Designing an antibody Fv against an ArsR family regulator

A histidine stands out from a helix of the target, an ArsR family transcriptional regulator from Halobacteria, with valines and arginines close by. In the starting antibody Fv, aromatic side chains of the heavy chain gathered around it. All structures and binding effects described here came from computation, not measurement.

Target sequence: MTTDHHESDVGSSLDAMFDVLSHRYRRRILVEVYRRTDRRRRSAFRVEAFSTRDELPEACRVRLHHVHLPKLAAAGFITWDRERGVVDRGPRFREIEPAIRLLHDNREKLPDDWL

Starting Fv: VH: QVQLQESGPGLVKPSETLSLTCTVSGGSLSSIDLFVGWIRQPPGKGLEWIGSIYSLGITLYNPSLKSRVTISVDTSKNQFSLKMNSMTAADTAVYYCARIEWLYDESSTNGYVLVFAYWGQGTLVTVSS VL: QSALTQPPSVSGAPGQRVAISCTGSSADLENLEPFHWYQQLPRTAPKLLIYGKNNRPSGVPDRFSGSQSGTSASLVITGLQPEDEADYFCQSTDEDTLYSVFGTGTKVTVL

In silico complex, binder last:
Amino acid sequence: MTTDHHESDVGSSLDAMFDVLSHRYRRRILVEVYRRTDRRRRSAFRVEAFSTRDELPEACRVRLHHVHLPKLAAAGFITWDRERGVVDRGPRFREIEPAIRLLHDNREKLPDDWL
Amino acid sequence: QVQLQESGPGLVKPSETLSLTCTVSGGSLSSIDLFVGWIRQPPGKGLEWIGSIYSLGITLYNPSLKSRVTISVDTSKNQFSLKMNSMTAADTAVYYCARIEWLYDESSTNGYVLVFAYWGQGTLVTVSS
Amino acid sequence: QSALTQPPSVSGAPGQRVAISCTGSSADLENLEPFHWYQQLPRTAPKLLIYGKNNRPSGVPDRFSGSQSGTSASLVITGLQPEDEADYFCQSTDEDTLYSVFGTGTKVTVL
Repeated sequence: MTTDHHESDVGSSLDAMFDVLSHRYRRRILVEVYRRTDRRRRSAFRVEAFSTRDELPEACRVRLHHVHLPKLAAAGFITWDRERGVVDRGPRFREIEPAIRLLHDNREKLPDDWL
Repeated sequence: QVQLQESGPGLVKPSETLSLTCTVSGGSLSSIDLFVGWIRQPPGKGLEWIGSIYSLGITLYNPSLKSRVTISVDTSKNQFSLKMNSMTAADTAVYYCARIEWLYDESSTNGYVLVFAYWGQGTLVTVSS
Repeated sequence: QSALTQPPSVSGAPGQRVAISCTGSSADLENLEPFHWYQQLPRTAPKLLIYGKNNRPSGVPDRFSGSQSGTSASLVITGLQPEDEADYFCQSTDEDTLYSVFGTGTKVTVL
């Protein structure tokens, strides 16, 4: 294993955060994780509780399982237990948390469809 | 290296049920993530998506075929299955199973696009009296 | 569900440029993911050629390129070779339903 002298992975996450935030499903997942796990309760987010206005909930579940949850987990922002269907804060969640808080605290200034 | 191979009857009588399998070799369904779409091609014509099976056994079907198609998986046999009821001459086609992959594409709003990345060889099914 | 529309055939001499269009023109084809292209050589299964904006899987020559805008896409073959004679299909997926839809197919003939 080689060590990167520039530590670029640590300080260069802004583009990664915007990429993750560029889809409403990923924004909704991160907001739910932020809200549920910030209150000192064991209120892990259950994937089955994710809801949307989509006409085909099965297609939404497919995209969550194949695209959005893997993308968030690979970025380190969540952990995802596939067998139990639960999502929790990942090891790098504190890197994106300030952005989530900023958006949430200023949600009245955002377009109605930001989530 | 995981491979897909379709098998089933080459001839089906009208009104009968087609039953095809897609056998996985080179790996175990219990230890790998493998998802497939079923696609058919009538002779001299284009490709038609029949349906797909994803994680948790979620299945999606072409709406024009949904009433008579069932796709399933049997992990103990390393097989995916396609059943299609009420076959007619219009159902004569080469039937394929193809591996579904989600690949990065910068122009996609989801970030990833669904492709049929690797196809089996196909099996011809003829519907004839 | 409508198929994506492609010309039935295009032709060119070796070395020429050919282009194949793919269009989703019906109302049920209004919300599609980026398009993909498959090459089907005679009596073989289709093979992924181009996906999304202009991504080429390993082993696909750079004379194959793709472009897309709205509900339309184009596959371009420059420097046409005899081995490029095949059927070409576009494909996309509905953003909301995940239903996949293929094009009607285009036969490329090398003169």

Numbering runs sequentially along each chain. Binder residues are marked heavy or light, and all others are the target's. The histidine, His66, lay against heavy Phe35, Tyr54, Ser55 and Trp102, while the light chain met Arg63 a turn away. The starting Fv served as the first working design.

The first design carried heavy D33N, changing a CDR-H1 aspartate that formed a salt bridge with target Arg82. Its predicted grip stayed about as it was, and the change was not kept. The uncharged asparagine made no steady target contact, suggesting that the bridge contributed little here.

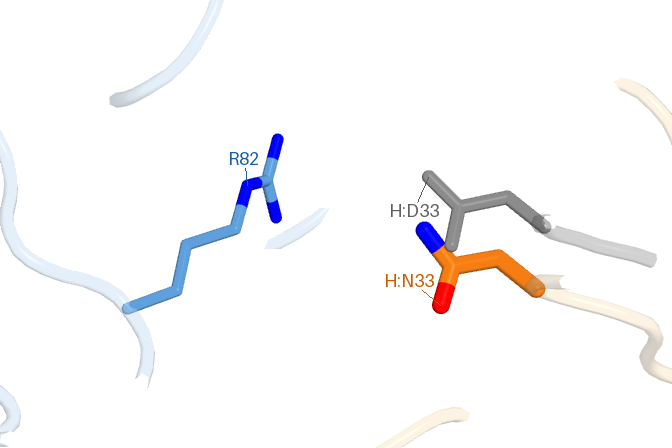
Heavy D33N is shown by target Arg82, with the old side chain gray, the new one orange and the target's residues blue. Here and below, any dashes link polar atoms that lie close in one sampled model; the text counts only contacts that most of the models share.

Light E33K and L98Q came together. Light Glu33 had formed a salt bridge with Arg63, and light Leu98 had rested on Ala59, Val62 and Arg63. Once both were introduced, the modelled interaction weakened greatly, and the pair was dropped. No reliable pose emerged. A positive charge facing arginine, a polar group on a greasy patch, or both could have been responsible.

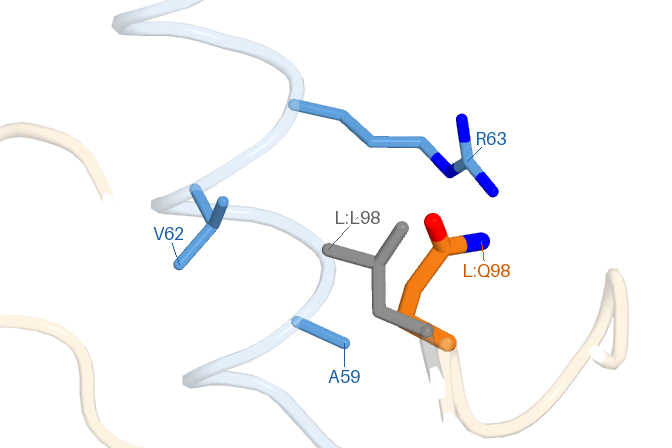
Light L98Q is laid onto the earlier pose beside target Ala59, Val62 and Arg63.

Heavy I58L altered a CDR-H2 isoleucine lying against target Glu58, Arg61 and Val62. When it was applied, binding was expected to weaken sharply, so isoleucine stayed. The complex could not be modelled with confidence. Since leucine is the same size but branches farther from the backbone, shape probably mattered here.

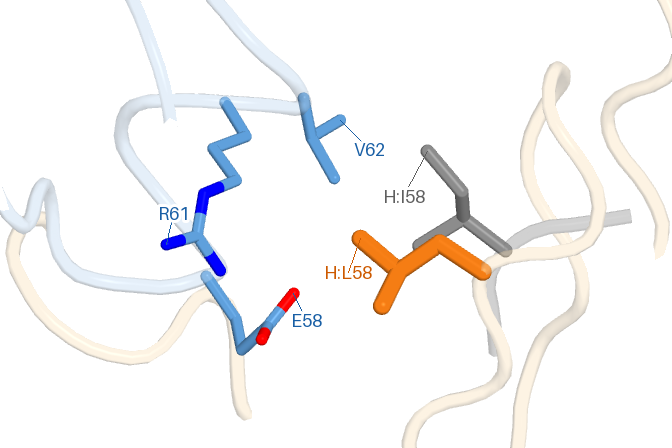
Heavy I58L is shown with target Glu58, Arg61 and Val62.

Light T93W, at a CDR-L3 threonine that only grazed Arg63, was evaluated next. The computed call was unfavorable, and threonine remained. No dependable pose was found, though the large indole may have lacked room.

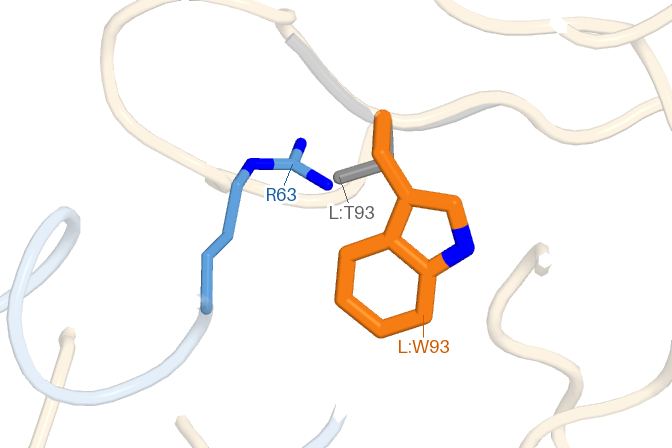
Light T93W is overlaid on the earlier pose near target Arg63.

Heavy S55A removed the hydroxyl from a CDR-H2 serine that touched His66 and hydrogen-bonded to it through both side chain and backbone. Compared with the working design, this binder showed a gain in predicted affinity and took its place. Alanine kept the packing and the backbone bond, so the hydroxyl's bond may not have repaid the cost of shedding water.

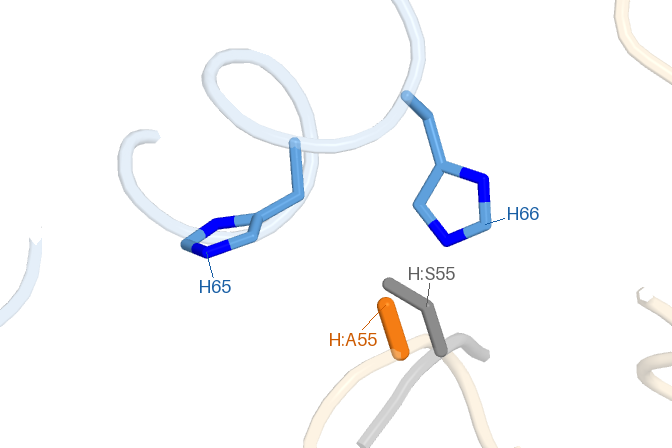
Heavy S55A is shown with target His65 and His66.

Heavy Y54M replaced the neighboring tyrosine, which leaned on Val62 and His66. This design was predicted to perform far worse than the working design and was discarded. Methionine reached Val62 but not His66, while heavy Leu60 left Ala59 and heavy Ala55 picked up His65. A flexible chain probably could not brace the loop as the ring had.

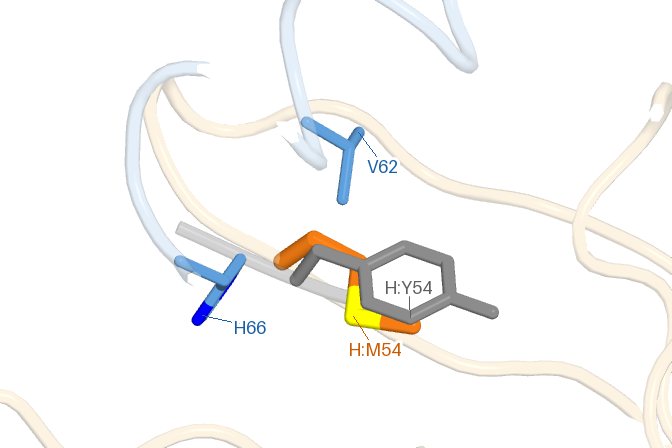
Heavy Y54M is shown with target Val62 and His66.

The binder was then altered by heavy D33N and A55V, at the aspartate paired with Arg82 and the alanine against His66. Its modelled grip loosened, and neither change was kept. Heavy Asn33 only brushed Arg82. Heavy Val55 touched His65 and His66 but lacked the backbone bond, and heavy Trp102 also lost its hydrogen bond to His66. Because heavy D33N alone had been neutral earlier, crowding by the branched valine seemed the likelier cause.

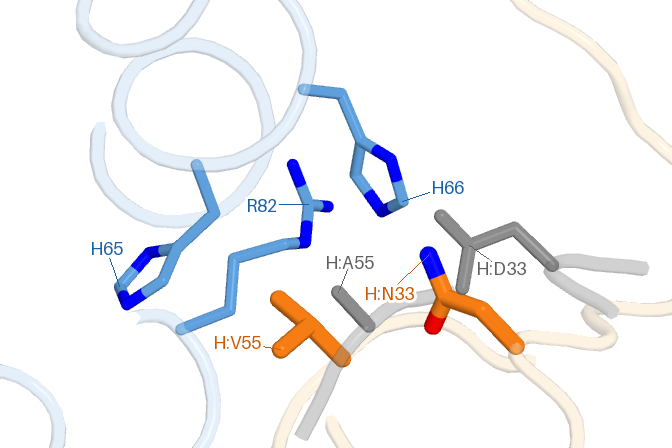
Heavy A55V and D33N are shown with target His65, His66 and Arg82.

Heavy N110W was paired with light L98W. The CDR-H3 asparagine had hydrogen-bonded to His23 and touched Arg63, and the leucine had covered Ala59, Val62 and Arg63. With both introduced, the predicted interaction weakened severely, and the working design stood. The pose was uncertain, and either tryptophan might have been too bulky.

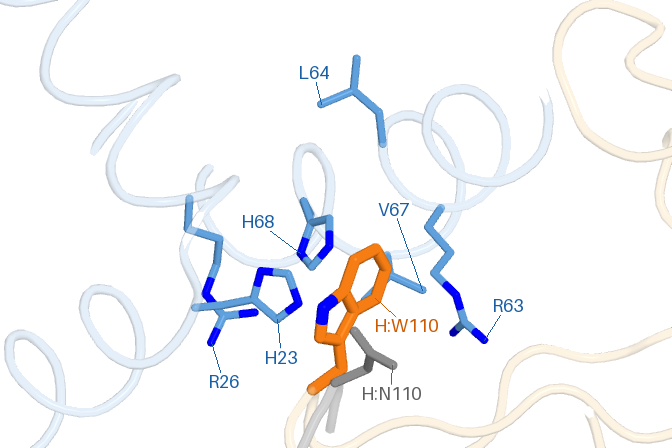
Heavy N110W is laid onto the earlier pose among target His23, Arg26, Arg63 and His68.

Heavy N110Y and light T93R changed that same asparagine and the threonine at the edge of Arg63. When they were applied, binding was expected to weaken, and both were set aside. Tyrosine lay against His23, Arg63 and His68 without the hydrogen bond, and light Arg93 brought its positive charge near Arg63. Heavy Ala55 gained His65, and heavy Leu60 lost Ala59. Repulsion was a plausible cause, but the tyrosine's share could not be separated.

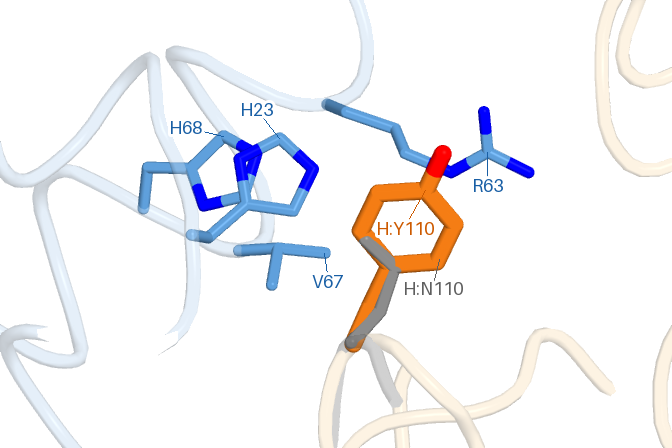
Heavy N110Y is shown with target His23, Arg63, Val67 and His68.

Heavy T109R was evaluated at a CDR-H3 threonine that skimmed His23 and Arg26. The computed call was neutral, and the working design stayed. Arginine found no lasting partner, although heavy Ala55 again reached His65. The position appeared to be peripheral.

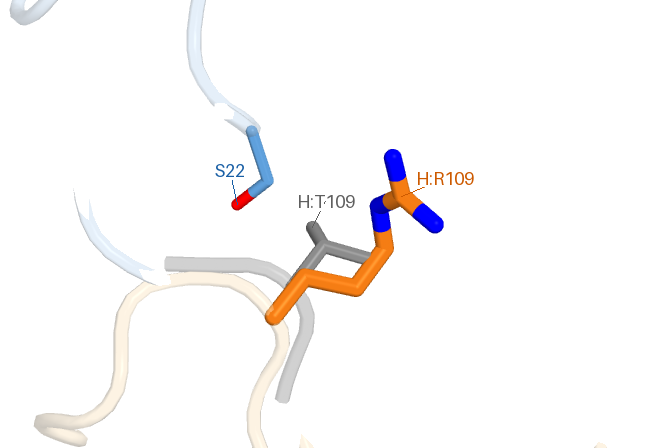
Heavy T109R is shown near target Ser22.

Heavy Y112W and light E33D changed a tyrosine resting on Val67 and the glutamate paired with Arg63. Relative to the working design, this binder showed a loss of predicted affinity and was not adopted. Tryptophan still met Val67 and aspartate still bridged to Arg63, so the contacts did not explain the loss.

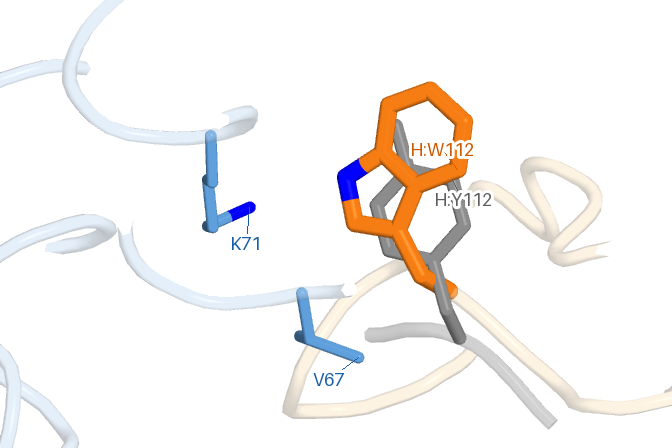
Heavy Y112W is shown with target Val67 and Lys71.

Heavy L60I and light L98I replaced leucines, the first touching Ala59 and the second Ala59, Val62 and Arg63. The design was predicted to perform on par with the working design, which was retained. Light Ile98 covered the same patch, as suited a similarly hydrophobic residue. Heavy Ile60 scarcely reached target Glu58 and Ala59, and heavy Asn110 lost its bond to His23, at no evident net cost.

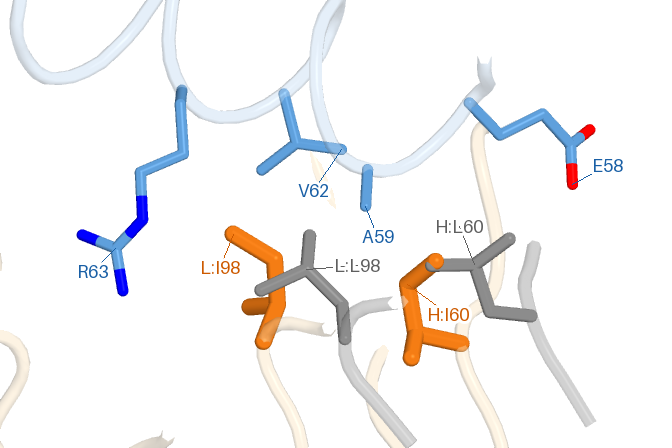
Light L98I and heavy L60I are shown with target Glu58, Ala59, Val62 and Arg63.

Heavy F35S and light L98I altered the CDR-H1 phenylalanine against His66 and the leucine over Ala59, Val62 and Arg63. The predicted grip tightened greatly, and this became the working design. Light Ile98 kept those contacts, while heavy Ser35 hardly touched His66. Heavy Ile32 gained a backbone hydrogen bond to His65 and settled against Arg82 and Glu83. Meanwhile heavy Leu56 left His65, heavy Leu60 left Ala59, and heavy Asn110 lost its His23 bond. Removing the ring may have let CDR-H1 move closer, but neither change was tested alone.

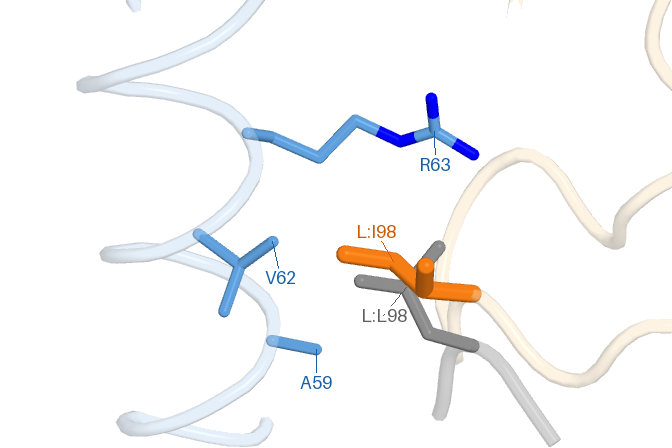
Light L98I is shown with target Ala59, Val62 and Arg63.

Heavy A55N and L60M followed. The alanine now touched His65 and His66, keeping its backbone bond to the latter, and the leucine only brushed target Glu58, Ala59 and Val62. Once both were introduced, the modelled interaction strengthened, and they were carried forward. Heavy Asn55 lay on His65 and hydrogen-bonded to His66, while heavy Met60 settled onto Glu58 and Ala59. Heavy Trp102 gained Arg63, and heavy Tyr54 lost His66. The longer reach of either new side chain could have helped.

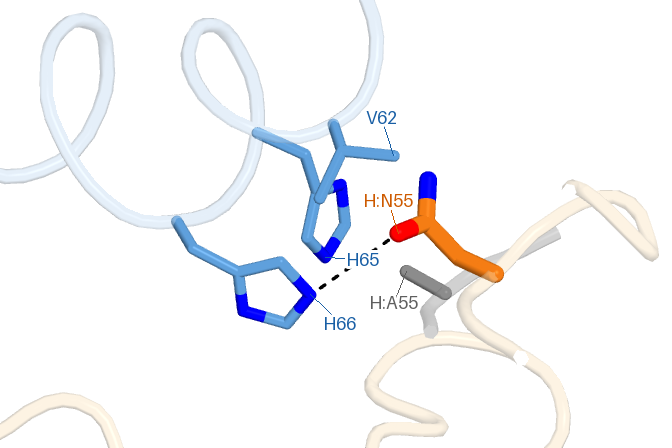
Heavy A55N is shown with target Val62, His65 and His66.

Heavy W102L replaced the CDR-H3 tryptophan that spanned Val62, Arg63, His66 and Val67 and hydrogen-bonded to His66. With it applied, binding was expected to weaken drastically, so tryptophan stayed. No trustworthy pose resulted. Leucine presumably could not replace the indole's broad face or its hydrogen bond donor.

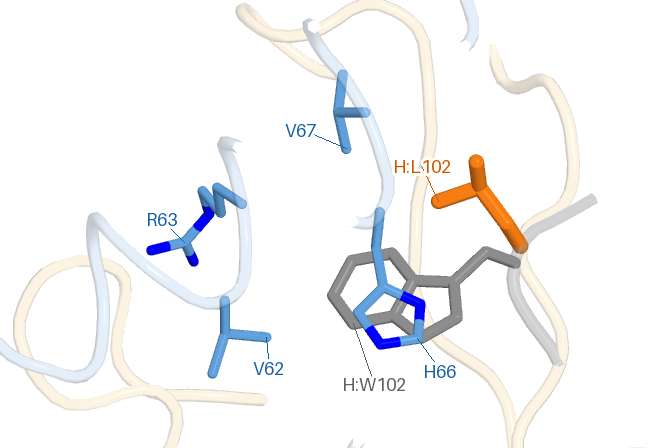
Heavy W102L is shown with target Val62, Arg63, His66 and Val67.

Heavy S35N was evaluated at a serine that by now hydrogen-bonded to His66. The computed call was unfavorable, and serine remained. Asparagine kept that bond and heavy Asn55 gained one to His65, but heavy Asp33 lost its His65 hydrogen bond and Arg82 salt bridge, and heavy Trp102 left Arg63. The larger side chain probably displaced its neighbors.

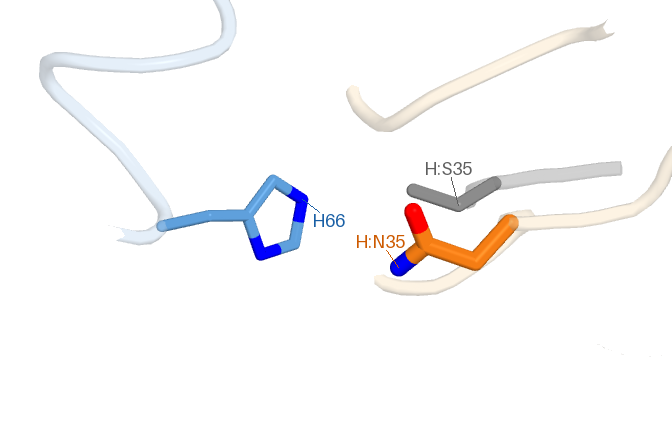
Heavy S35N is shown with target His66.

The best design overall carried heavy F35S, S55N and L60M with light L98I. It was predicted to bind far better than the start, with a confidently modelled interface.

Final Fv: VH: QVQLQESGPGLVKPSETLSLTCTVSGGSLSSIDLSVGWIRQPPGKGLEWIGSIYNLGITMYNPSLKSRVTISVDTSKNQFSLKMNSMTAADTAVYYCARIEWLYDESSTNGYVLVFAYWGQGTLVTVSS VL: QSALTQPPSVSGAPGQRVAISCTGSSADLENLEPFHWYQQLPRTAPKLLIYGKNNRPSGVPDRFSGSQSGTSASLVITGLQPEDEADYFCQSTDEDTIYSVFGTGTKVTVL

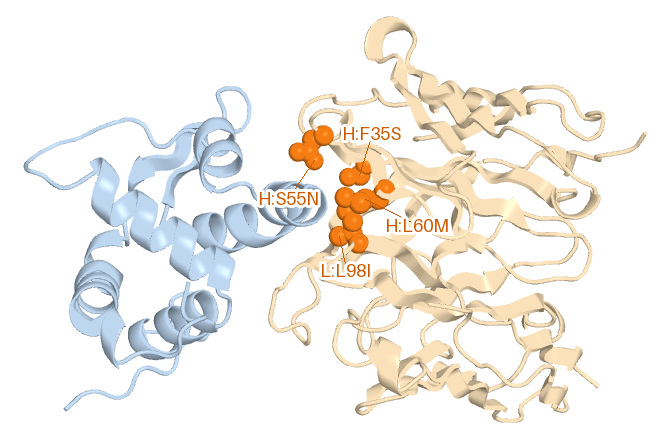
The final complex is shown with the target pale blue, the binder pale orange and side chains that differ from the start as orange spheres.

The predictions favored a binder that covered the target helix from Glu58 to Val67 with well-fitted hydrophobic side chains: heavy Trp102, Tyr54 and Ile58, and isoleucine or leucine at light 98. Around His66 they favored hydrogen bonds from heavy Trp102, a small heavy Ser35 and heavy Asn55, the last adopted together with heavy Met60. At Arg63 they favored keeping light Glu33. They disfavored losing the rings at heavy 54 or 102, leucine at heavy 58, asparagine at heavy 35 and tryptophan at light 93. Less certainly, since the changes came in pairs, they argued against positive charge near Arg63, valine at heavy 55, large rings at heavy 110, and polar or bulky residues at light 98.